The starting design is a nanobody that sits against a Sel1 repeat protein from Prevotellaceae, using all three CDR loops and part of its framework.

Target sequence: MRTSWRTFFGFAEDNTDETYPQAVRRAKRLLQQENYEDACRILKYAERQRHAEAMYLLAWCFWYGRGVREDAGKAMRLWKMSASLSFEPAAERMHEIKKTKGRCGT

Starting nanobody: QLQLVESGGGLVQAGGSMRLSCAASGSVFNNLLGWHRQAPGKQRELVAAIDRGETIYDDSVKGRFTISRDNTKNTVYLQMNSLKVEDTAVYYCARWVFGRGFSNTYWGQGTQVTVSS

Predicted structure:
Amino acid sequence: MRTSWRTFFGFAEDNTDETYPQAVRRAKRLLQQENYEDACRILKYAERQRHAEAMYLLAWCFWYGRGVREDAGKAMRLWKMSASLSFEPAAERMHEIKKTKGRCGT
Amino acid sequence: QLQLVESGGGLVQAGGSMRLSCAASGSVFNNLLGWHRQAPGKQRELVAAIDRGETIYDDSVKGRFTISRDNTKNTVYLQMNSLKVEDTAVYYCARWVFGRGFSNTYWGQGTQVTVSS
């Protein structure tokens, strides 16, 4: 009841022209404030919007279970997709994961 | 450019059922869609909304109303069961998208639902 229709689905109350890149900037501020639920309401559109940075941020949310139920498999899938769209932090993350797996303690 | 046209409203006796339809003029597969209603003298309020498999319902309609959609027909439905006189209102279909320099919300023209005792 307190959460408006717009806020529940990740839309701004006071900016009816907000683009998805603008909404992602708002989501980044929400993450900084540790308001993970509202940030994820925005970030859940990352794949549909083909937004590489949003996919990367959402992957971290799934990795730690922040605003969403923890799901490491989904996190890795999102990082891979983000990297495939040339987002360098995601490519670096995927490289670190491969290096850790391939270096079995060496 | 996307147009939403509601239909299926009318008069029904309390306890009855009715299904509202909202036909979209374009693909709504990736769209957030919903129904709001406005009773005389009241503000427009959320009834139900759907984004893929995720739904939200107003507490006053939970268990009685079901929102669904048919992507092949670009249509969203509101199945209303166990109707009460207090469900009487104009029901509006709505679509929400992130903007590209345009408003993020589009409303249909509404359809009247009247529940008689």
């Amino acid at each position: 009841m307190r959460t408006s229709w717009r806020t529940f689905f990740g839309f701004a109350e006071d900016n009816t022209d907000e683009t998805y890149p603008q909404a992602v900037r708002r989501a980044k501020r929400l993450l900084q404030q540790e308001n993970y639920e509202d940030a994820c309401r925005i970030l859940k559109y990352a794949e549909r919007q083909r937004h590489a940075e949003a996919m990367y941020l959402l992957a971290w949310c799934f990795w730690y279970g922040r605003g969403v139920r923890e799901d490491a498999g989904k996190a890795m899938r999102l990082w891979k997709m983000s990297a495939s769209l040339s987002f360098e932090p995601a490519a670096e993350r995927m490289h670190e994961i491969k290096k850790t797996k391939g270096r079995c303690g060496t | 450019q996307l147009q939403l046209v509601e239909s299926g409203g009318g008069l029904v006796q309390a306890g009855g059922s009715m299904r509202l339809s909202c036909a979209a003029s374009g693909s709504v597969f990736n769209n957030l869609l919903g129904w709001h209603r406005q009773a005389p003298g009241k503000q427009r309020e959320l009834v139900a909304a759907i984004d893929r498999g995720e739904t939200i319902y107003d507490d006053s309609v939970k268990g009685r109303f079901t929102i669904s959609r048919d992507n092949t027909k670009n249509t969203v439905y509101l199945q209303m069961n166990s109707l009460k006189v207090e469900d009487t209102a104009v029901y509006y279909c709505a679509r929400w998208v992130f903007g590209r320099g345009f408003s993020n919300t589009y409303w249909g023209q509404g359809t009247q639902v009247t529940v008689s005792s």

Residues are numbered sequentially along each chain, not by an antibody scheme. The nanobody's Leu32, His36, Leu46, Ala49, Ile56 and Trp96 cover an aromatic patch formed by target Trp5, Phe8, Phe9 and Phe11. In CDR2, Asp51 and Glu54 form salt bridges with target Arg48 and Lys44, respectively. CDR3 runs along the target loop from Thr16 to Glu18 and sets its Phe98 among target Phe11, Thr19, Tyr20, Ala23 and Tyr45.

Every structure and binding outcome here is computed, and none is measured. Each variant carries nanobody mutations and is compared with its parent, the best design up to that point.

## Variant 1

With leucine 32 to valine and aspartate 51 to arginine, predicted affinity falls. No reliable pose emerges. Valine has less reach toward target Phe9 and Phe11, while arginine puts a positive charge where aspartate pairs with target Arg48. Either could be responsible.

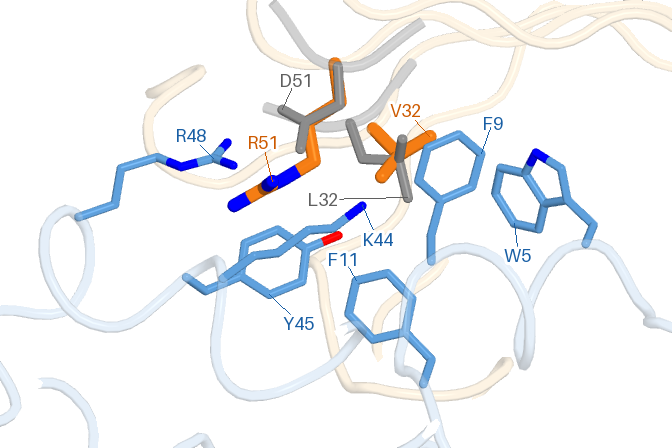
Leucine 32 to valine and aspartate 51 to arginine, overlaid on the parent's pose near target Phe9, Phe11 and Arg48, with old side chains gray, new ones orange and target residues blue. These views use one predicted model apiece and draw its polar contacts as dashes; only those that persist from model to model count as bonds in the text.

## Variant 2

Next to the parent, the phenylalanine 98 to tyrosine variant is predicted to bind about equally well. The ring keeps its neighbors, reaches target Gln49 and hydrogen-bonds to the backbone of target Gly10. Nanobody Gly99 loses its backbone bond to target Glu18, perhaps cancelling the gain. The parent stays.

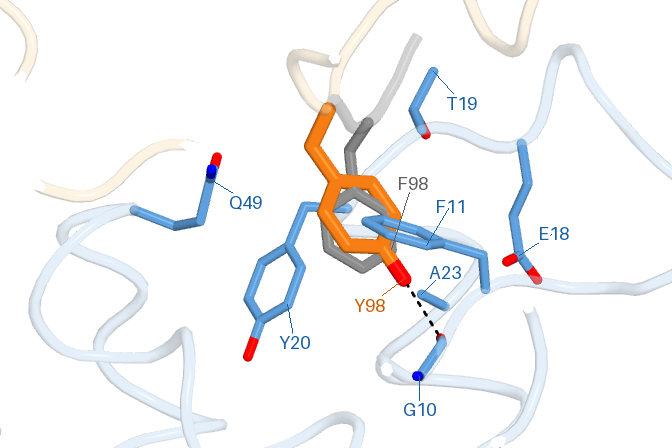
Phenylalanine 98 to tyrosine, with target Gly10, Phe11 and Tyr20.

## Variant 3

Under isoleucine 56 to lysine, alanine 94 to tyrosine, phenylalanine 98 to glutamate and serine 103 to tyrosine, modelled binding is impaired. The nanobody cannot be placed with confidence. Two hydrophobic side chains that lie against target rings become charged, a plausible but unisolated cause.

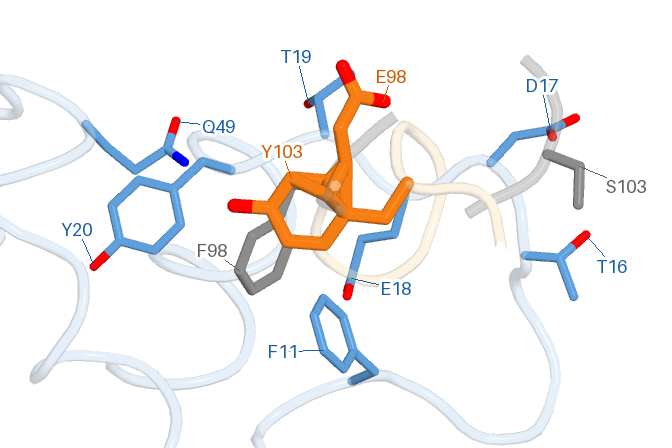
Phenylalanine 98 to glutamate and serine 103 to tyrosine, overlaid on the parent's pose near target Phe11, Asp17 and Tyr20.

## Variant 4

Isoleucine 56 to phenylalanine greatly improves predicted affinity. Isoleucine at this CDR2 position touches target Phe8 and Phe9, and phenylalanine keeps both while adding target Ser4 and Trp5. The broader ring probably covers the aromatic face of the helix more fully. This variant becomes the parent.

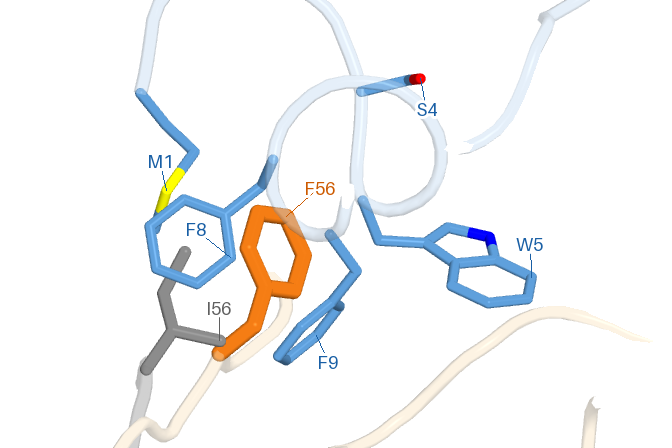
Isoleucine 56 to phenylalanine, with target Ser4, Trp5, Phe8 and Phe9.

## Variant 5

The variant with leucine 32 to isoleucine, aspartate 51 to leucine, glycine 101 to leucine and phenylalanine 102 to methionine is predicted to bind worse than the parent. In CDR3, Leu101 meets target Asp17, and Met102 leaves target Trp5 for Phe11, Tyr20 and Tyr45. Leu51, however, cannot keep the nanobody's salt bridge to target Arg48, a loss that may outweigh the added packing.

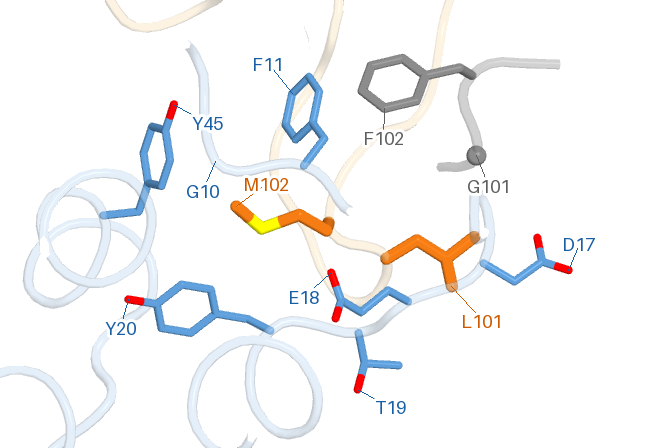
Phenylalanine 102 to methionine and glycine 101 to leucine, with the parent overlaid on the new pose near target Phe11, Asp17 and Tyr20.

## Variant 6

Predicted binding under arginine 52 to aspartate, threonine 55 to isoleucine, glycine 101 to serine and phenylalanine 102 to valine is impaired. The nanobody sheds a like charge beside target Arg48, but also most of its packing there from position 52, and its Val102 does not reach target Trp5. New hydrogen bonds to target Asp17 and Tyr45 apparently fail to compensate.

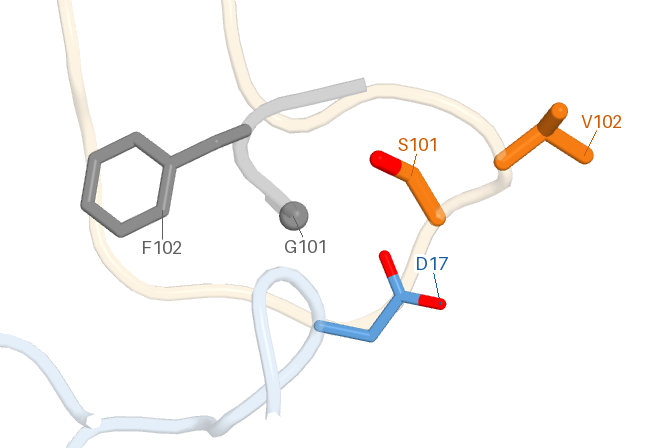
Phenylalanine 102 to valine and glycine 101 to serine, with the parent overlaid on the new pose near target Asp17.

## Variant 7

With asparagine 30 to threonine and aspartate 51 to serine, predicted affinity falls sharply. Both parent residues hold target Arg48, one through packing and a backbone hydrogen bond, the other through a salt bridge. Neither replacement does, and the pose shifts, suggesting that this arginine anchors the complex.

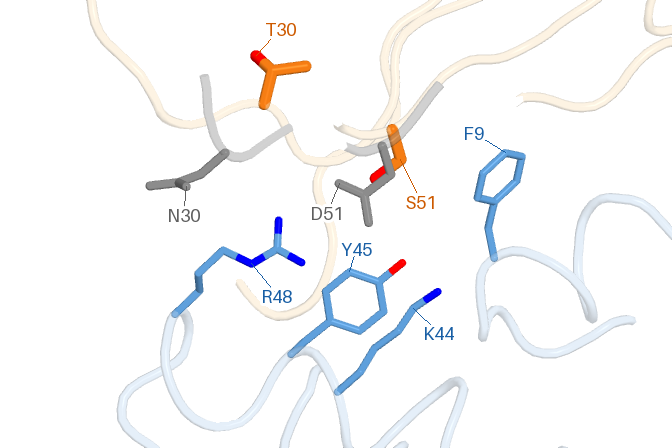
Aspartate 51 to serine and asparagine 30 to threonine, with target Phe9 and Arg48.

## Variant 8

Next to the parent, the variant with isoleucine 50 to threonine and phenylalanine 98 to arginine is predicted to bind better. Nanobody Arg98 still lies against target Phe11 and Tyr20 and adds hydrogen bonds to the target backbone at Phe9 and Gly10. Position 50 only grazes target Phe9 before and after, though its neighbor Asp51 gains a hydrogen bond to target Tyr45. The new polar contacts may explain the gain, and both mutations are carried forward.

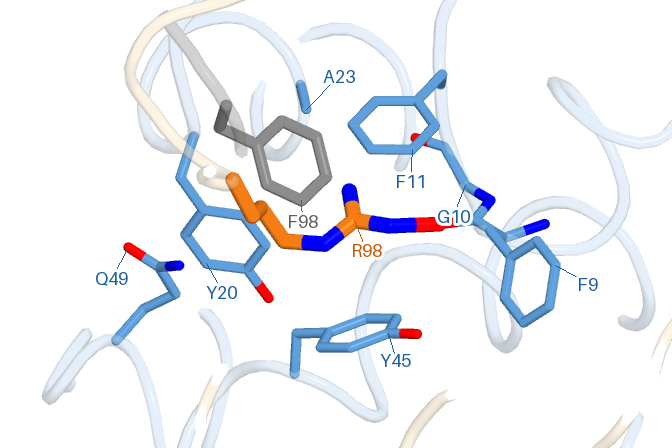
Phenylalanine 98 to arginine, with target Phe9, Gly10, Phe11 and Tyr20.

## Variant 9

Under asparagine 30 to serine, alanine 49 to glutamate, aspartate 51 to glutamate and threonine 55 to leucine, modelled binding is severely impaired. There is no dependable pose to inspect. One suspect is nanobody Glu49, which brings bulk and charge to where a methyl group rests on target Phe9.

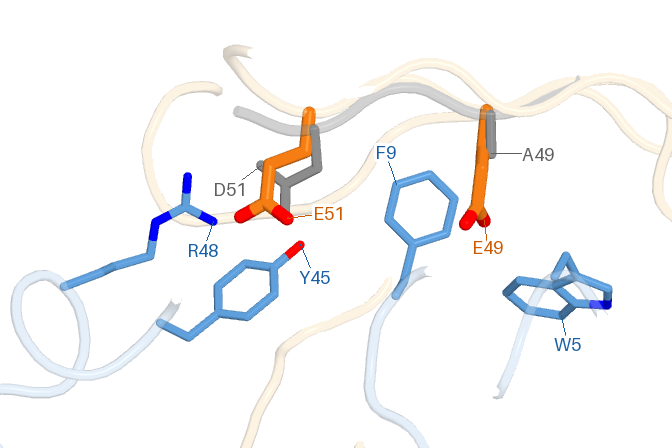
Aspartate 51 and alanine 49, each to glutamate, overlaid on the parent's pose near target Trp5, Phe9 and Arg48.

## Variant 10

Aspartate 51 to tryptophan with arginine 98 to phenylalanine lowers predicted affinity. Nanobody Trp51 lies against target Lys44 and Tyr45 but gives up the salt bridge, the hydrogen bond and the contact with target Phe9. Nanobody Phe98 cannot make arginine's bonds to the target backbone. The new packing seems not to repay these losses.

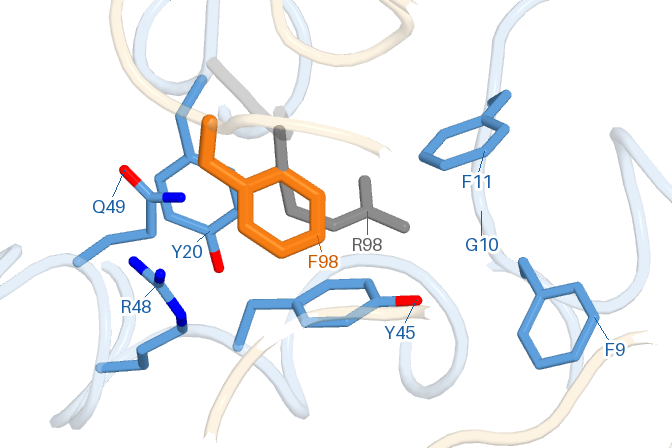
Arginine 98 to phenylalanine, with target Phe11, Tyr45 and Arg48.

## Variant 11

The variant with tryptophan 96 to alanine and glycine 99 to arginine is predicted to bind far worse than the parent. Its placement is uncertain. Alanine is probably too short to reach target Trp5, and replacing glycine may strain CDR3, but the effects cannot be separated.

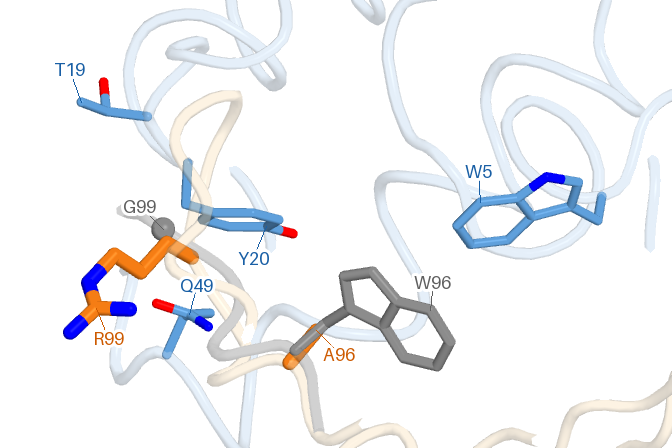
Glycine 99 to arginine and tryptophan 96 to alanine, overlaid on the parent's pose near target Trp5, Thr19 and Tyr20.

## Variant 12

Predicted binding under aspartate 51 to tryptophan alone is severely impaired, and no trustworthy pose remains. Aspartate's bonds to target Tyr45 and Arg48 are forfeited, and this parent apparently cannot accommodate a large ring in their place.

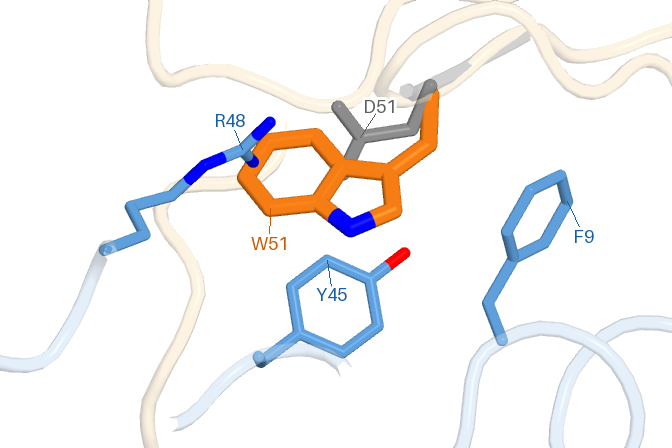
Aspartate 51 to tryptophan, overlaid on the parent's pose near target Phe9, Tyr45 and Arg48.

## Variant 13

Phenylalanine 102 to isoleucine leaves predicted affinity essentially unaltered. Phenylalanine only brushes target Thr16 and Asp17 in this parent, and isoleucine brushes the latter, so little seems to be at stake. The parent is retained.

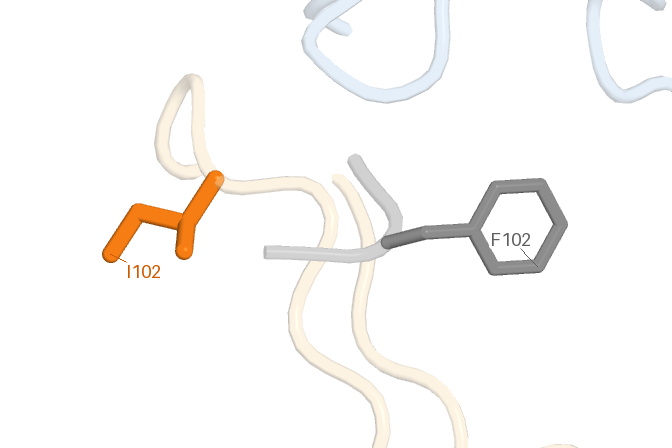
Phenylalanine 102 to isoleucine, with the parent overlaid on the new pose and no target residue near enough to draw.

## Variant 14

Next to the parent, the variant with threonine 50 to isoleucine, aspartate 51 to tryptophan, tryptophan 96 to isoleucine and arginine 98 to phenylalanine is predicted to bind better. Nanobody Trp51 spreads over target Phe9, Lys44, Tyr45 and Arg48, and Ile96 touches target Phe11 as well as Trp5. The nanobody's Phe98 regains its original contacts, while its Asn31 hydrogen-bonds to target Arg48.

This design differs from variant 10 only by Ile50 and Ile96, so one or both turn a predicted loss into a gain. Perhaps the smaller residue at 96 lets the two rings settle. It becomes the parent.

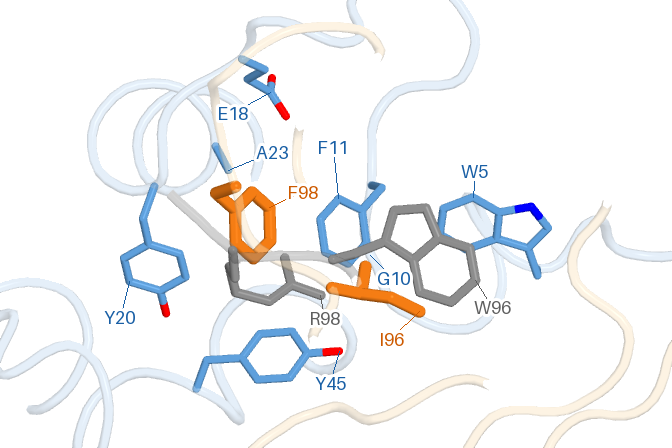
Arginine 98 to phenylalanine and tryptophan 96 to isoleucine, with target Trp5, Phe11, Tyr20 and Tyr45.

## Variant 15

Under leucine 32 to tryptophan, modelled binding is severely impaired. Leucine in CDR1 fits against target Phe9 and Phe11, whereas tryptophan yields no convincing pose. The indole is probably too large for the space.

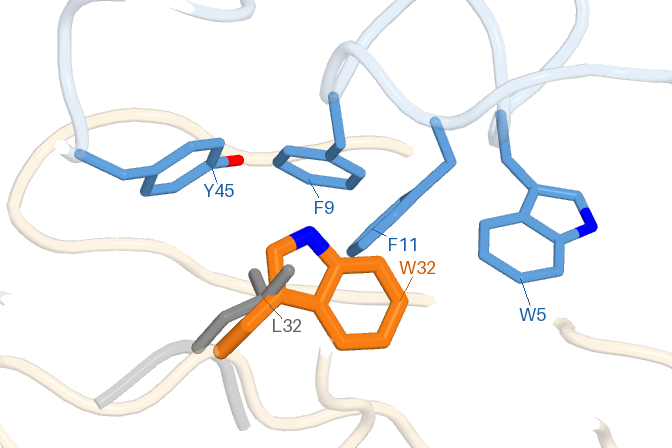
Leucine 32 to tryptophan, with target Trp5, Phe9, Phe11 and Tyr45.

## Variant 16

With leucine 32 to isoleucine, tryptophan 51 to asparagine, phenylalanine 56 to aspartate and phenylalanine 98 to arginine, predicted affinity drops steeply. No reliable complex is found. Three rings that pack against the target become polar at once. Arginine at 98 is tolerated in variant 8, so the other mutations or the changed surroundings are likelier causes.

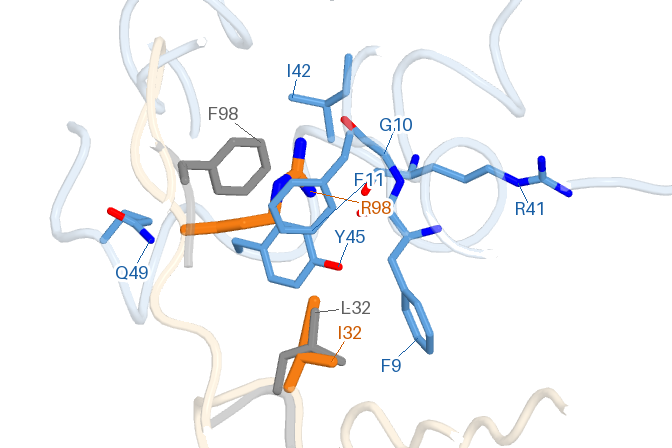
Phenylalanine 98 to arginine and leucine 32 to isoleucine, overlaid on the parent's pose near target Phe9, Phe11 and Tyr45.

## Variant 17

The variant with asparagine 30 to tryptophan, glutamate 54 to arginine, threonine 55 to methionine and glycine 99 to asparagine is predicted to bind far worse than the parent. Its pose is unresolved. Possible causes include charge reversal opposite target Lys44 and disturbed backbone bonds to target Arg48 and Glu18.

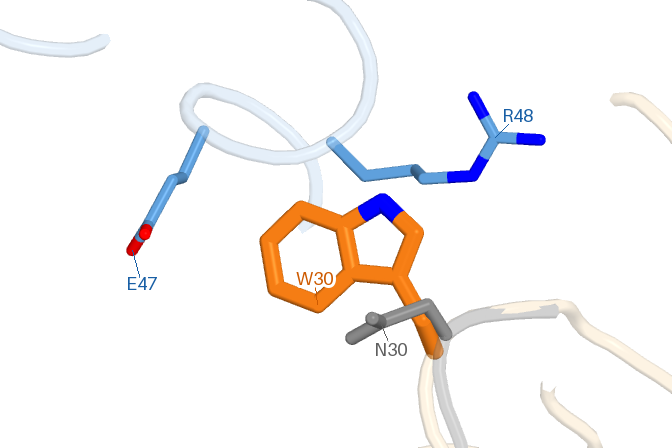
Asparagine 30 to tryptophan, overlaid on the parent's pose near target Glu47 and Arg48.

## Variant 18

Predicted binding under isoleucine 96 to threonine and phenylalanine 102 to glycine is severely impaired, with no settled pose. Threonine would bring a hydroxyl to the rings of target Trp5 and Phe11. Nanobody Phe102 makes little contact, but glycine there may loosen CDR3.

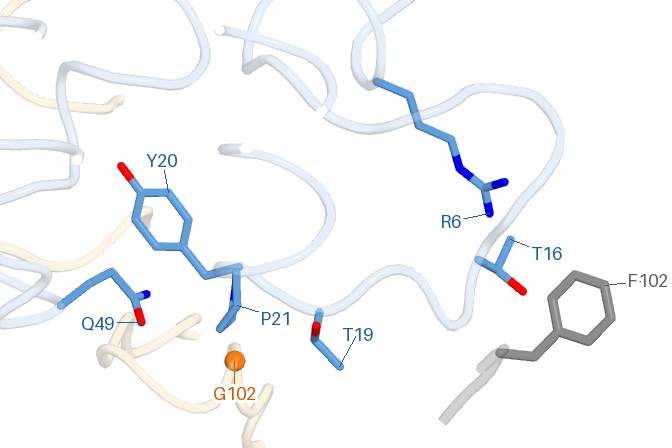
Phenylalanine 102 to glycine, overlaid on the parent's pose near target Arg6 and Thr16.

## Variant 19

Leucine 32 to isoleucine with glutamate 54 to phenylalanine greatly lowers predicted affinity. Isoleucine keeps leucine's contacts and adds target Tyr45, while phenylalanine trades the salt bridge with target Lys44 for contact with target Phe8. Nanobody Asn31 and Trp51 also release target Arg48. The weaker hold on both basic residues is a likely cost.

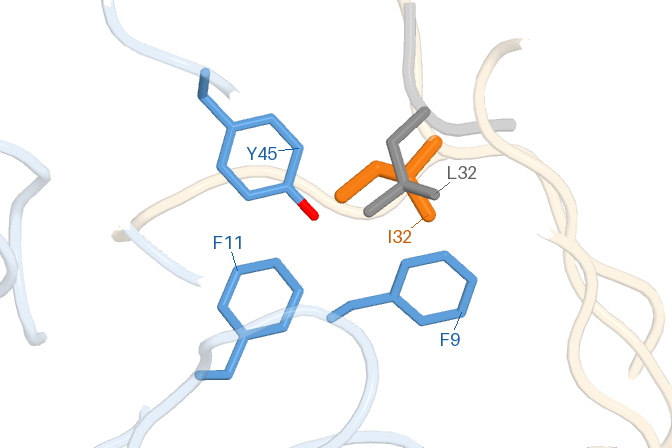
Leucine 32 to isoleucine, with target Phe9, Phe11 and Tyr45.

## The resulting design

Variant 14 is the best overall and is predicted to bind far better than the start, with a confidently modelled interface. Its net mutations are aspartate 51 to tryptophan, isoleucine 56 to phenylalanine and tryptophan 96 to isoleucine.

Final nanobody: QLQLVESGGGLVQAGGSMRLSCAASGSVFNNLLGWHRQAPGKQRELVAAIWRGETFYDDSVKGRFTISRDNTKNTVYLQMNSLKVEDTAVYYCARIVFGRGFSNTYWGQGTQVTVSS

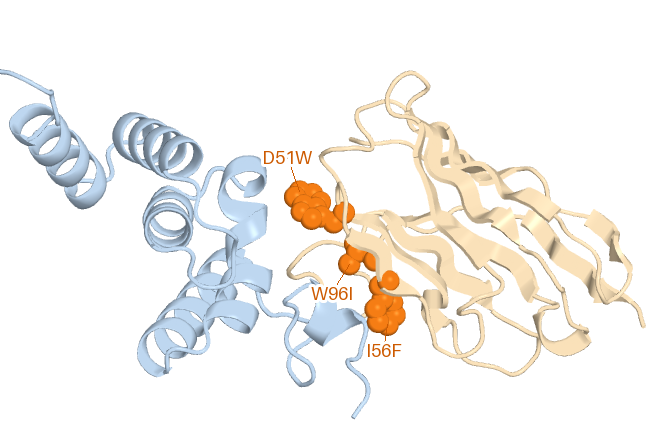
The whole final complex, with the target pale blue, the nanobody pale orange and side chains that differ from the start as orange spheres.

## What the target asks of a binder

The predictions favor well-fitted hydrophobic cover for target Trp5, Phe8, Phe9 and Phe11. On the nanobody, that means phenylalanine at 56, the clearest single gain, alongside leucine at 32, a small residue at 49 and a substantial nonpolar one at 96. Position 98 needs to pack against target Phe11 and Tyr20, as phenylalanine, tyrosine and, in one setting, arginine do.

They also favor partners for target Lys44 and Arg48: nanobody Glu54, Asn30 and Asn31, with either aspartate or tryptophan at 51. Tryptophan is favored only in the company of Ile50, Ile96 and Phe98.

The changes to avoid are great bulk at 32 and tryptophan at 51 on its own. Evidence from combined mutations, which is less certain, also argues against charge at 49 or 56, an acid at 98, a small or polar residue at 96, replacing Gly99, and leaving target Lys44 or Arg48 without a partner.